Shaping a minibinder for a CHAT domain-containing protein

The target was a CHAT domain-containing protein from the bacterium Spirosoma pollinicola, possibly a single domain of the full protein.

Target sequence: MLTIIYPSDSSTKFLLEIPEFLISNFPDDINFILLDESTDYIAIHGIIENINDGEVILFLGHGSSNCLYGSPHPSNEKSEFLSKDKLSILNNKNFFCLSCNSYEFIKRNKKFTTIINAVGFGDLPTDWVEIVNAREFDNNAYPGITADIVAEFSSILVELHKLTFRDYFHRNLLAS

Starting binder, 79 residues: MSNERELFNEVNERALELVKEIAESRNADEERLKEFRLILEMLLHSFKIIVDDDDDEEEEEELTEKLLKEYDEFVAERQ

Computed backbone of the complex, before any changes:
Amino acid sequence: MLTIIYPSDSSTKFLLEIPEFLISNFPDDINFILLDESTDYIAIHGIIENINDGEVILFLGHGSSNCLYGSPHPSNEKSEFLSKDKLSILNNKNFFCLSCNSYEFIKRNKKFTTIINAVGFGDLPTDWVEIVNAREFDNNAYPGITADIVAEFSSILVELHKLTFRDYFHRNLLAS
Amino acid sequence: MSNERELFNEVNERALELVKEIAESRNADEERLKEFRLILEMLLHSFKIIVDDDDDEEEEEELTEKLLKEYDEFVAERQ
Repeated sequence: MLTIIYPSDSSTKFLLEIPEFLISNFPDDINFILLDESTDYIAIHGIIENINDGEVILFLGHGSSNCLYGSPHPSNEKSEFLSKDKLSILNNKNFFCLSCNSYEFIKRNKKFTTIINAVGFGDLPTDWVEIVNAREFDNNAYPGITADIVAEFSSILVELHKLTFRDYFHRNLLAS
Repeated sequence: MSNERELFNEVNERALELVKEIAESRNADEERLKEFRLILEMLLHSFKIIVDDDDDEEEEEELTEKLLKEYDEFVAERQ
């Protein structure tokens, strides 16, 4: 069983190709959980905690070094889905986190848990868009990185992860 | 754990192959091949393994350097 957690967010809409592709390949083996502004996060934490040991959880959303975010609300742009204090709900599970800064969040806190395997990600397309838009680019430091290149990077990144996760989960879903 | 190490290698090796496939399918010229090299660098820094060890940066850099060298060889073969 693969559980996919996707916070509804226009800035991560490009990631939706990944769960759509995985569901098409494993229609009976995927539990897709959409988080929206009305979702009771405590109820979702209970669902996660009750997933069988050794199963895989894929999170497709935003994060910081301190938490994973839920769906943004107009009055509260960032809503906290999973803080470091709650990371233990992932105990004895595999956790793959495709979110900005998730590497630091998980790396700092994994040692206080019994998470089996953890994978995080560094700079995502949304990070690069913010860098370009904030004009923190010095053309001498990052020559040639344009909005067009970031868009192409995003497209290739999604394709890369679709194929990689399909093959990884094919091996692990069939074995479990 | 070998599973996350295998995934790290697989995702990065696949990144190289995808970039090469796209560059070929678009008949990329010299300037486009430089742009794809930059995209490859961005892809190779996008995936990180979180293990119980404090630091795996040296292994990640070794693979990154190897794959960028393979891309440069691919570019040289097209001239």

The site combined a helical stretch of the target, from Ile149 to Asn172, with a strand running from Ala118 to Phe121. The starting binder laid two helices against this surface and paired a short strand with the target's through backbone hydrogen bonds. All structures and outcomes here came from computation, and none was measured in an experiment.

Each variant was built on the incumbent, the best design up to that point, and compared with it. Changes always refer to residues of the binder.

1. The first variant combined Arg32Ser and Leu43Phe in the second helix with Lys48Arg in the strand, and predicted binding was far weaker. Serine gave up the salt bridge from Arg32 to the target's Glu152. Phe43 kept the target's Phe153 and Leu157 as neighbors but traded Ile156 for Leu160. Arg48 still lay against the target's Tyr103, yet the backbone hydrogen bond to Gly120 was gone. The binder also moved on the target, so the damage could not be assigned to any one change.

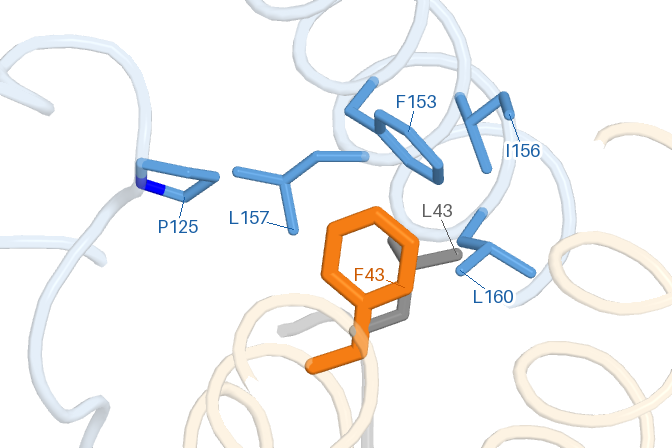
Leu43Phe near the target's Phe153, Ile156, Leu157 and Leu160, with the old side chain in gray, the new one in orange and target residues in blue. The close-ups each come from a single predicted structure, whose polar contacts are dashed; the text counts only contacts that most of the models share.

2. With Arg14Ser, Met42Leu and Leu43Val, the design ranked worse. In the first helix, Arg14 had made a salt bridge to the target's Asp167 and hydrogen bonds to Thr164 and the Leu163 backbone, whereas serine hardly reached the surface. Leu42 stayed on the target's Phe153 and exchanged Trp128 for Ile145. The shorter Val43 retained Phe153 but let go of Ile156 and Leu157. Thinner coverage of this hydrophobic patch may have contributed, although the changes were not separated.

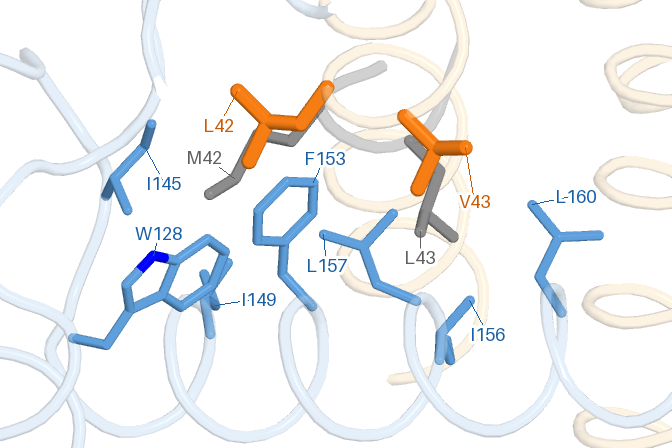
Met42Leu and Leu43Val, drawn with target residues including Trp128, Ile145, Phe153, Ile156 and Leu157.

3. Asn3Ala, Glu4Met and Glu10Ile, all early in the first helix, were together predicted to improve binding. Glu4 had only grazed the target's Asn117 and Val119, but methionine settled among Val56, Asn94, Phe95, Phe96 and the stretch from Asn117 to Val119. A flexible, uncharged chain plausibly suited this largely nonpolar pocket. Ala3 met the target's Tyr168, where asparagine had merely brushed Asn172. Glu10 had formed a salt bridge with the target's Arg171 while sitting near the like-charged Asp167, and isoleucine instead rested against both, along with Thr164 and Tyr168. All three changes were carried forward.

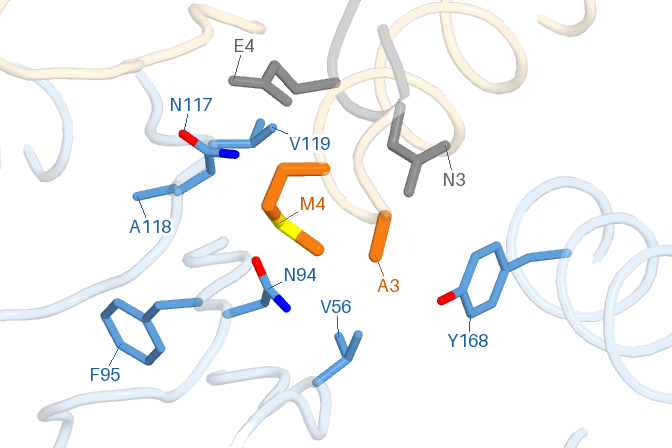
Glu4Met and Asn3Ala beside the target's Val56, Asn94, Phe95, Asn117, Ala118, Val119 and Tyr168.

4. The modelled interaction got weaker with Leu18Ile, Leu38Lys and Glu41Thr. In the first helix, Ile18 touched the same target residues as leucine had: Ile156, Glu159, Leu160 and Leu163. Position 41, in the second helix, made no lasting contact in either form. The clearest difference was at nearby position 38, where leucine had leaned on the target's Ile149 and lysine only skimmed Gly144 and Ile145. Replacing a hydrophobic contact with a charged side chain was a plausible cost.

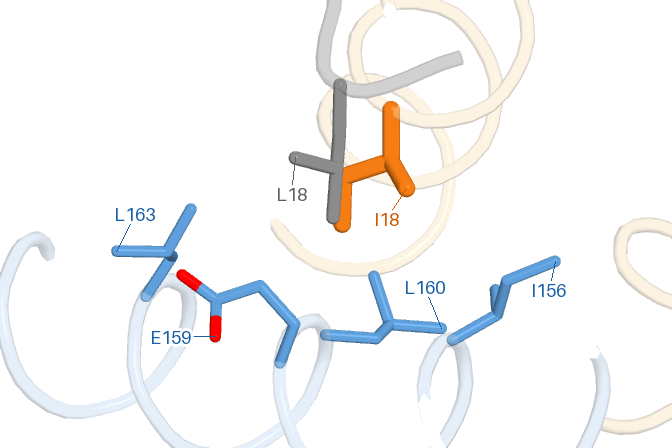
Leu18Ile with the target's Ile156, Glu159, Leu160 and Leu163.

5. Ile10Glu, which restored the starting residue, was predicted to destabilize the complex. Glutamate recovered its salt bridge with the target's Arg171 but lost isoleucine's packing against Thr164, Asp167 and Tyr168. The binder's Ala3 and Glu6 also came away from Tyr168, and Ser2 lost its hydrogen bond to Asn117. Because this change came alone, it showed that isoleucine was favored here over glutamate. Nonpolar coverage was apparently worth more than an ion pair, perhaps because it helped seat the start of the helix.

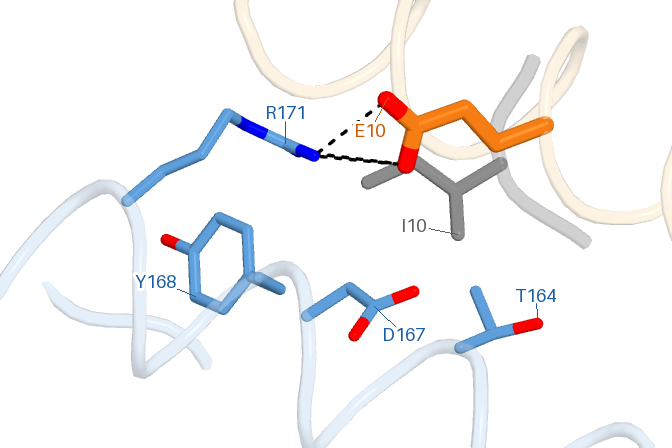
Ile10Glu among the target's Thr164, Asp167, Tyr168 and Arg171.

6. A variant carrying Ile39Leu, Leu43His and Val51Pro ranked far worse. In the second helix, Leu39 held on to the target's Ile149, Glu152 and Phe153 but no longer reached Ile156. His43 kept Phe153 and lost Leu157, putting a polar ring into hydrophobic surroundings. In the loop after the strand, Val51 had rested on the target's Asn117, while proline made only a glancing contact with Tyr103. Proline also restricts the backbone, so each change offered a possible explanation.

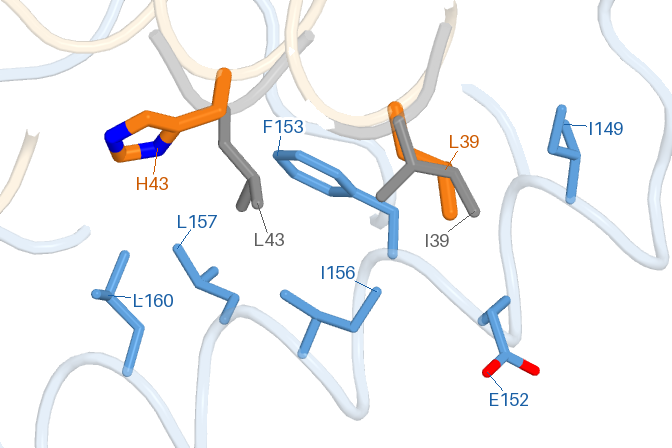
Ile39Leu and Leu43His facing the target's Ile149, Glu152, Phe153, Ile156, Leu157 and Leu160.

7. Lys48Tyr, alone in the strand, made the modelled interaction stronger. Like lysine, tyrosine lay against the target's Tyr103 and kept the backbone hydrogen bond to Gly120, and it added contact with Gly122. The neighboring binder residue, Phe47, also gained contact with Val119. Tyrosine is comfortable in strands, and its broad ring probably covered this surface better than a slender charged chain. This variant became the incumbent.

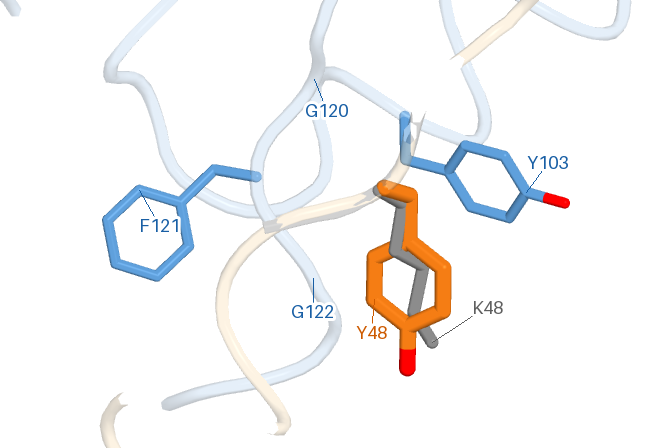
Lys48Tyr alongside the target's Tyr103, Gly120, Phe121 and Gly122.

8. Tried by itself, Ile39Leu was predicted to impair binding. Leucine still touched the target's Ile149, Phe153 and Ile156, but it lost Glu152. Other residues of the second helix slipped too: Phe36 left the target's Glu152, Leu38 left Ile149 and Leu43 left Leu157. The two side chains are isomers, so the likely issue was shape, with isoleucine's branch near the backbone seating the helix more snugly. The same change may therefore have accounted for some of the loss in variant 6.

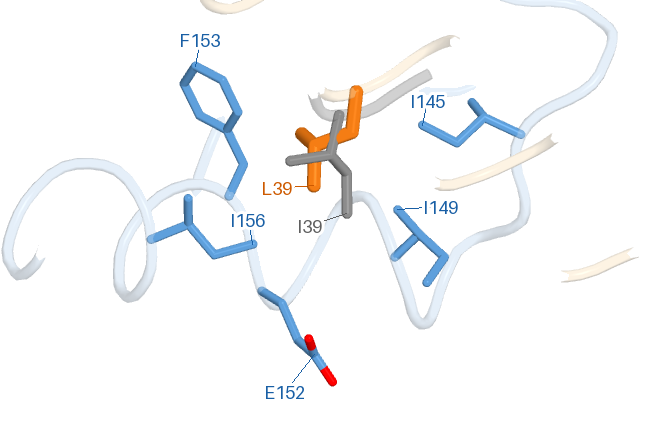
Ile39Leu with the target's Ile145, Ile149, Glu152, Phe153 and Ile156.

9. Predicted binding was far weaker with Ala15Thr, Leu43Trp and Ile49Arg. In the first helix, Ala15 had sat against the target's Leu160, which threonine scarcely met. Trp43 kept Phe153 and Leu157 and extended to the target's Leu124, while strand position 49 stayed at the margin of Ala118 and Val119. Elsewhere, the binder's Arg32 switched its salt bridge from Glu152 to Asp148, and Leu38 lost Ile149. The bulky tryptophan may have nudged the second helix, though the other changes could also have mattered.

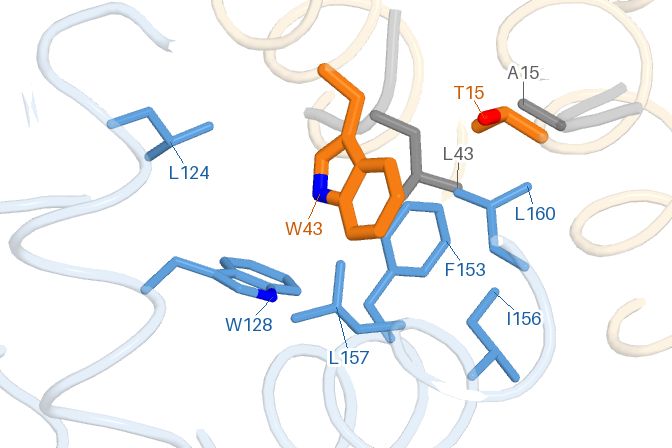
Leu43Trp and Ala15Thr near the target's Leu124, Trp128, Phe153, Ile156, Leu157 and Leu160.

10. Ile10Val, Leu38Phe and Asp55Tyr together were predicted to destabilize the complex greatly. Valine, only slightly shorter than isoleucine, had no persistent partner where Ile10 had met the target's Thr164, Tyr168 and Arg171. The binder's Leu7 and Phe47 both lost the target's Phe96 as well. Phe38 had the same neighbors as leucine, Ile145 and Ile149, and Tyr55, in a loop, just brushed Tyr103. The loss at position 10 echoed variant 5, although valine was never tested alone.

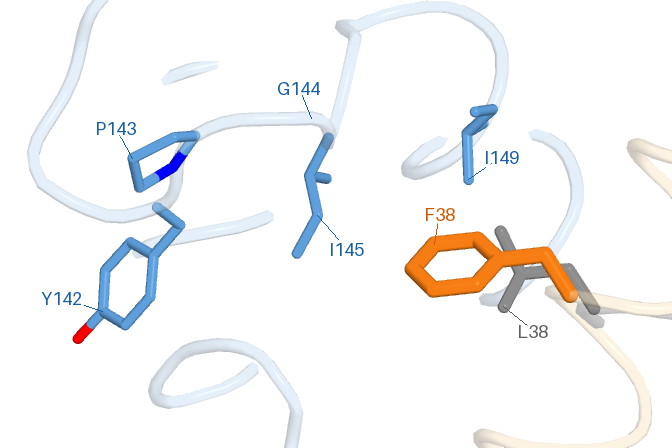
Leu38Phe beside the target's loop from Tyr142 to Ile145, and Ile149.

11. Leu18Ile on its own left predicted binding essentially unchanged. Isoleucine preserved the contacts with the target's Ile156, Glu159 and Leu160 and added Leu163. Unlike position 39, this position seemed to accept either branching pattern. That suggested the loss in variant 4 had come from the changes at 38 or 41, although the incumbent had since acquired Tyr48. Leu18 stayed.

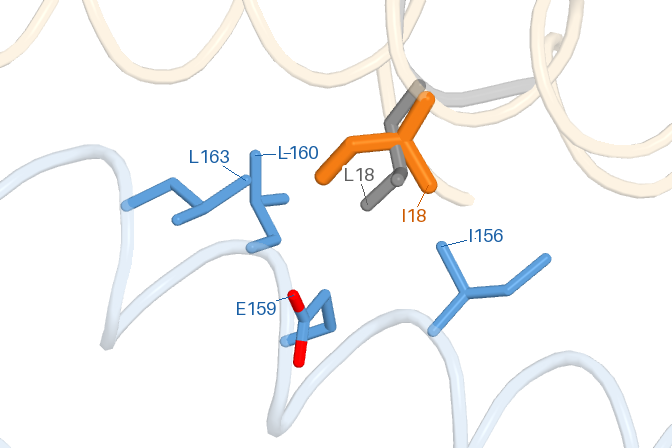
Leu18Ile against the target's Ile156, Glu159, Leu160 and Leu163.

12. Phe36Leu, in the second helix, ranked about level with the incumbent. The phenylalanine ring had rested against the target's Glu152, which leucine only grazed. The binder's Arg26 also lost its salt bridge to Glu152, while Leu43 gained contact with Ile156. Either these differences offset one another or the contacts around Glu152 were individually of modest value. Phe36 was retained.

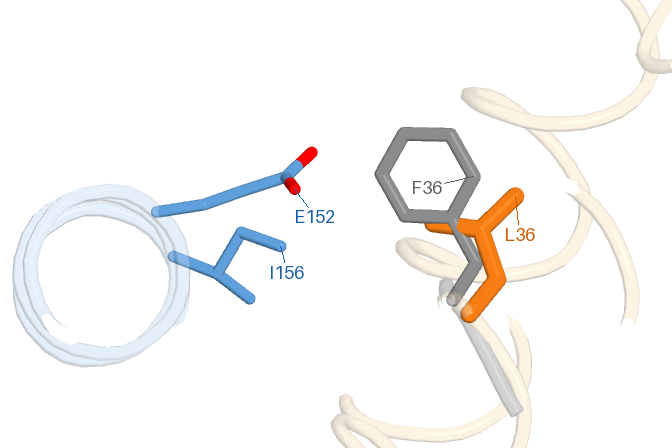
Phe36Leu next to the target's Glu152 and Ile156.

13. The combination of Glu6Pro, Glu35Arg and Leu43Phe was predicted to impair binding. Glu6 had lain against the target's Tyr168 and hydrogen bonded to Asn172, and proline did neither. The other changes added contacts: Arg35 formed a salt bridge with the target's Glu152 and a hydrogen bond to the Asp148 backbone, and Phe43 reached Ile156 and Leu160 as well as Phe153 and Leu157. Proline, which lacks a backbone NH, may have disturbed the first helix, but phenylalanine at 43 had also featured in variant 1. Extra contacts evidently did not guarantee a better rank.

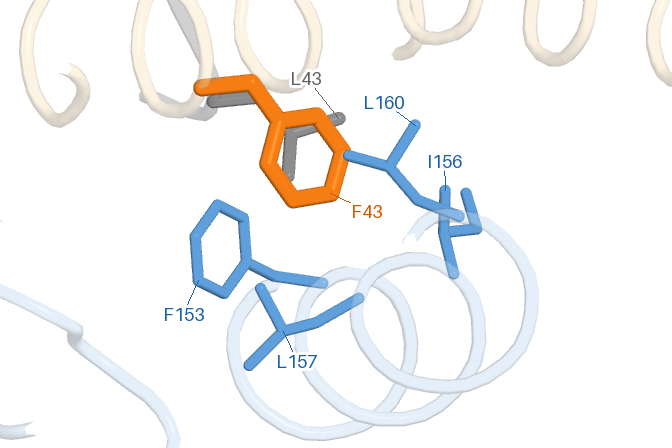
Leu43Phe with the target's Phe153, Ile156, Leu157 and Leu160.

14. With Leu7Gln, Phe8Leu and Leu18Phe in the first helix, the modelled interaction became much weaker. Leu7 had nestled among the target's aromatic Phe96, Phe165 and Tyr168, and glutamine kept only Tyr168. Leu8 engaged Phe96 and Val119, where phenylalanine had hardly touched the target, and Phe18 traded Ile156 for Leu163. The binder's Ser2, Ala3 and Met4 all lost contacts too. A polar amide in an aromatic pocket was a reasonable suspect, though it was not isolated.

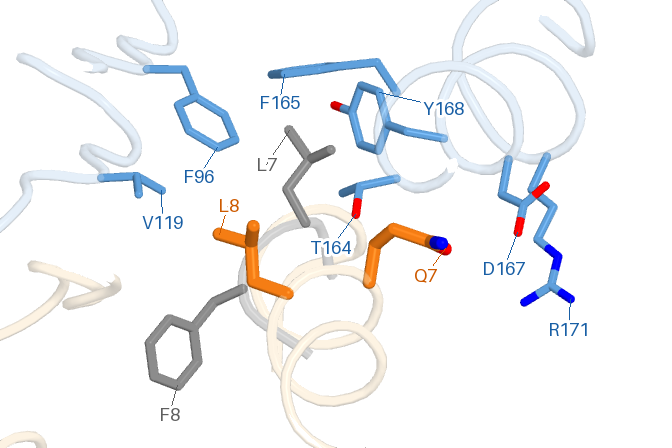
Leu7Gln and Phe8Leu, drawn with target residues including Phe96, Val119, Phe165 and Tyr168.

15. Val11Leu and Arg14Gln in the first helix, with Phe47Ala in the strand, gave stronger predicted binding. Leu11 kept the target's Leu160 and Thr164 and reached on to His161. Gln14 replaced the salt bridge to Asp167 with a hydrogen bond and removed a positive charge from beside the target's Arg166. Phe47 had touched Phe96, Val119, Leu157, Leu160 and His161, whereas alanine met only Phe121, which the binder's Tyr48 now also contacted. Since positions 11 and 47 bordered the same patch, the longer leucine may have used room freed by the ring. The three changes were kept as a set, with their separate effects unknown.

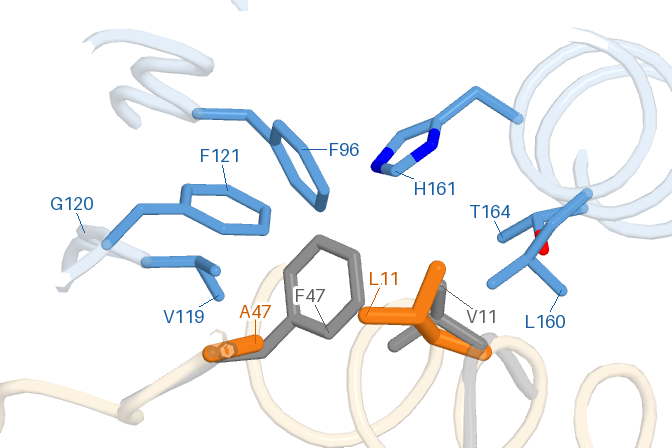
Phe47Ala and Val11Leu around the target's Phe96, Val119, Phe121, Leu160, His161 and Thr164.

16. Asp52Phe, in the loop after the strand, ranked worse. Aspartate had only just reached the target's Lys110, while phenylalanine lay against Lys110 and Thr114 and gained a backbone hydrogen bond to Asn117. These added contacts did not explain the result, and Asp52 remained.

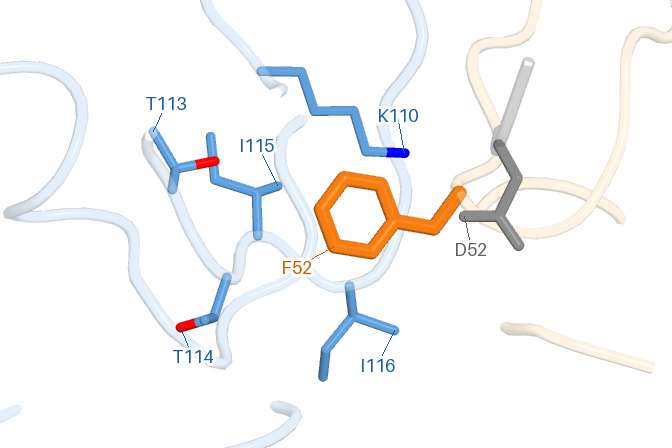
Asp52Phe near the target's Lys110 and the stretch from Thr113 to Ile116.

The best design overall was variant 15, which ranked far better than the start and had a confidently predicted interface. It carried Asn3Ala, Glu4Met, Glu10Ile, Val11Leu, Arg14Gln, Phe47Ala and Lys48Tyr.

Final binder: MSAMRELFNILNEQALELVKEIAESRNADEERLKEFRLILEMLLHSAYIIVDDDDDEEEEEELTEKLLKEYDEFVAERQ

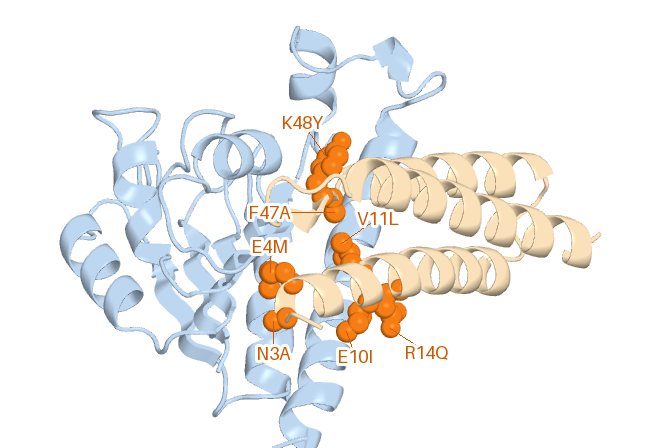
The whole final complex, with the target in pale blue, the binder in pale orange and side chains that differ from the start as orange spheres.

For this target, the predictions favored a well-fitted nonpolar face on the binder's first helix. Met4 filled the pocket around the target's Phe96 and Val119, Leu7 met the aromatic cluster, Ile10 covered Thr164 and Tyr168, and Leu11 reached Leu160 and His161. Leucine or isoleucine served at 18, and glutamine at 14 supplied a hydrogen bond to Asp167. In the second helix, the favored pattern was isoleucine at 39 and leucine at 43, both against the target's Phe153, flanked by hydrophobic Leu38 and Met42. The strand did best with its backbone paired to the target's Ala118 and Gly120, tyrosine at 48 beside Tyr103, and alanine at 47 in the company of Leu11 and Gln14.

The single changes predicted to hurt, and so the clearest to avoid, were glutamate at 10, leucine at 39 and phenylalanine at 52. Polar residues at 7 or 38, proline at 6 or 51, and every replacement tried for Leu43 appeared only in combinations that ranked worse, so those warnings were less certain.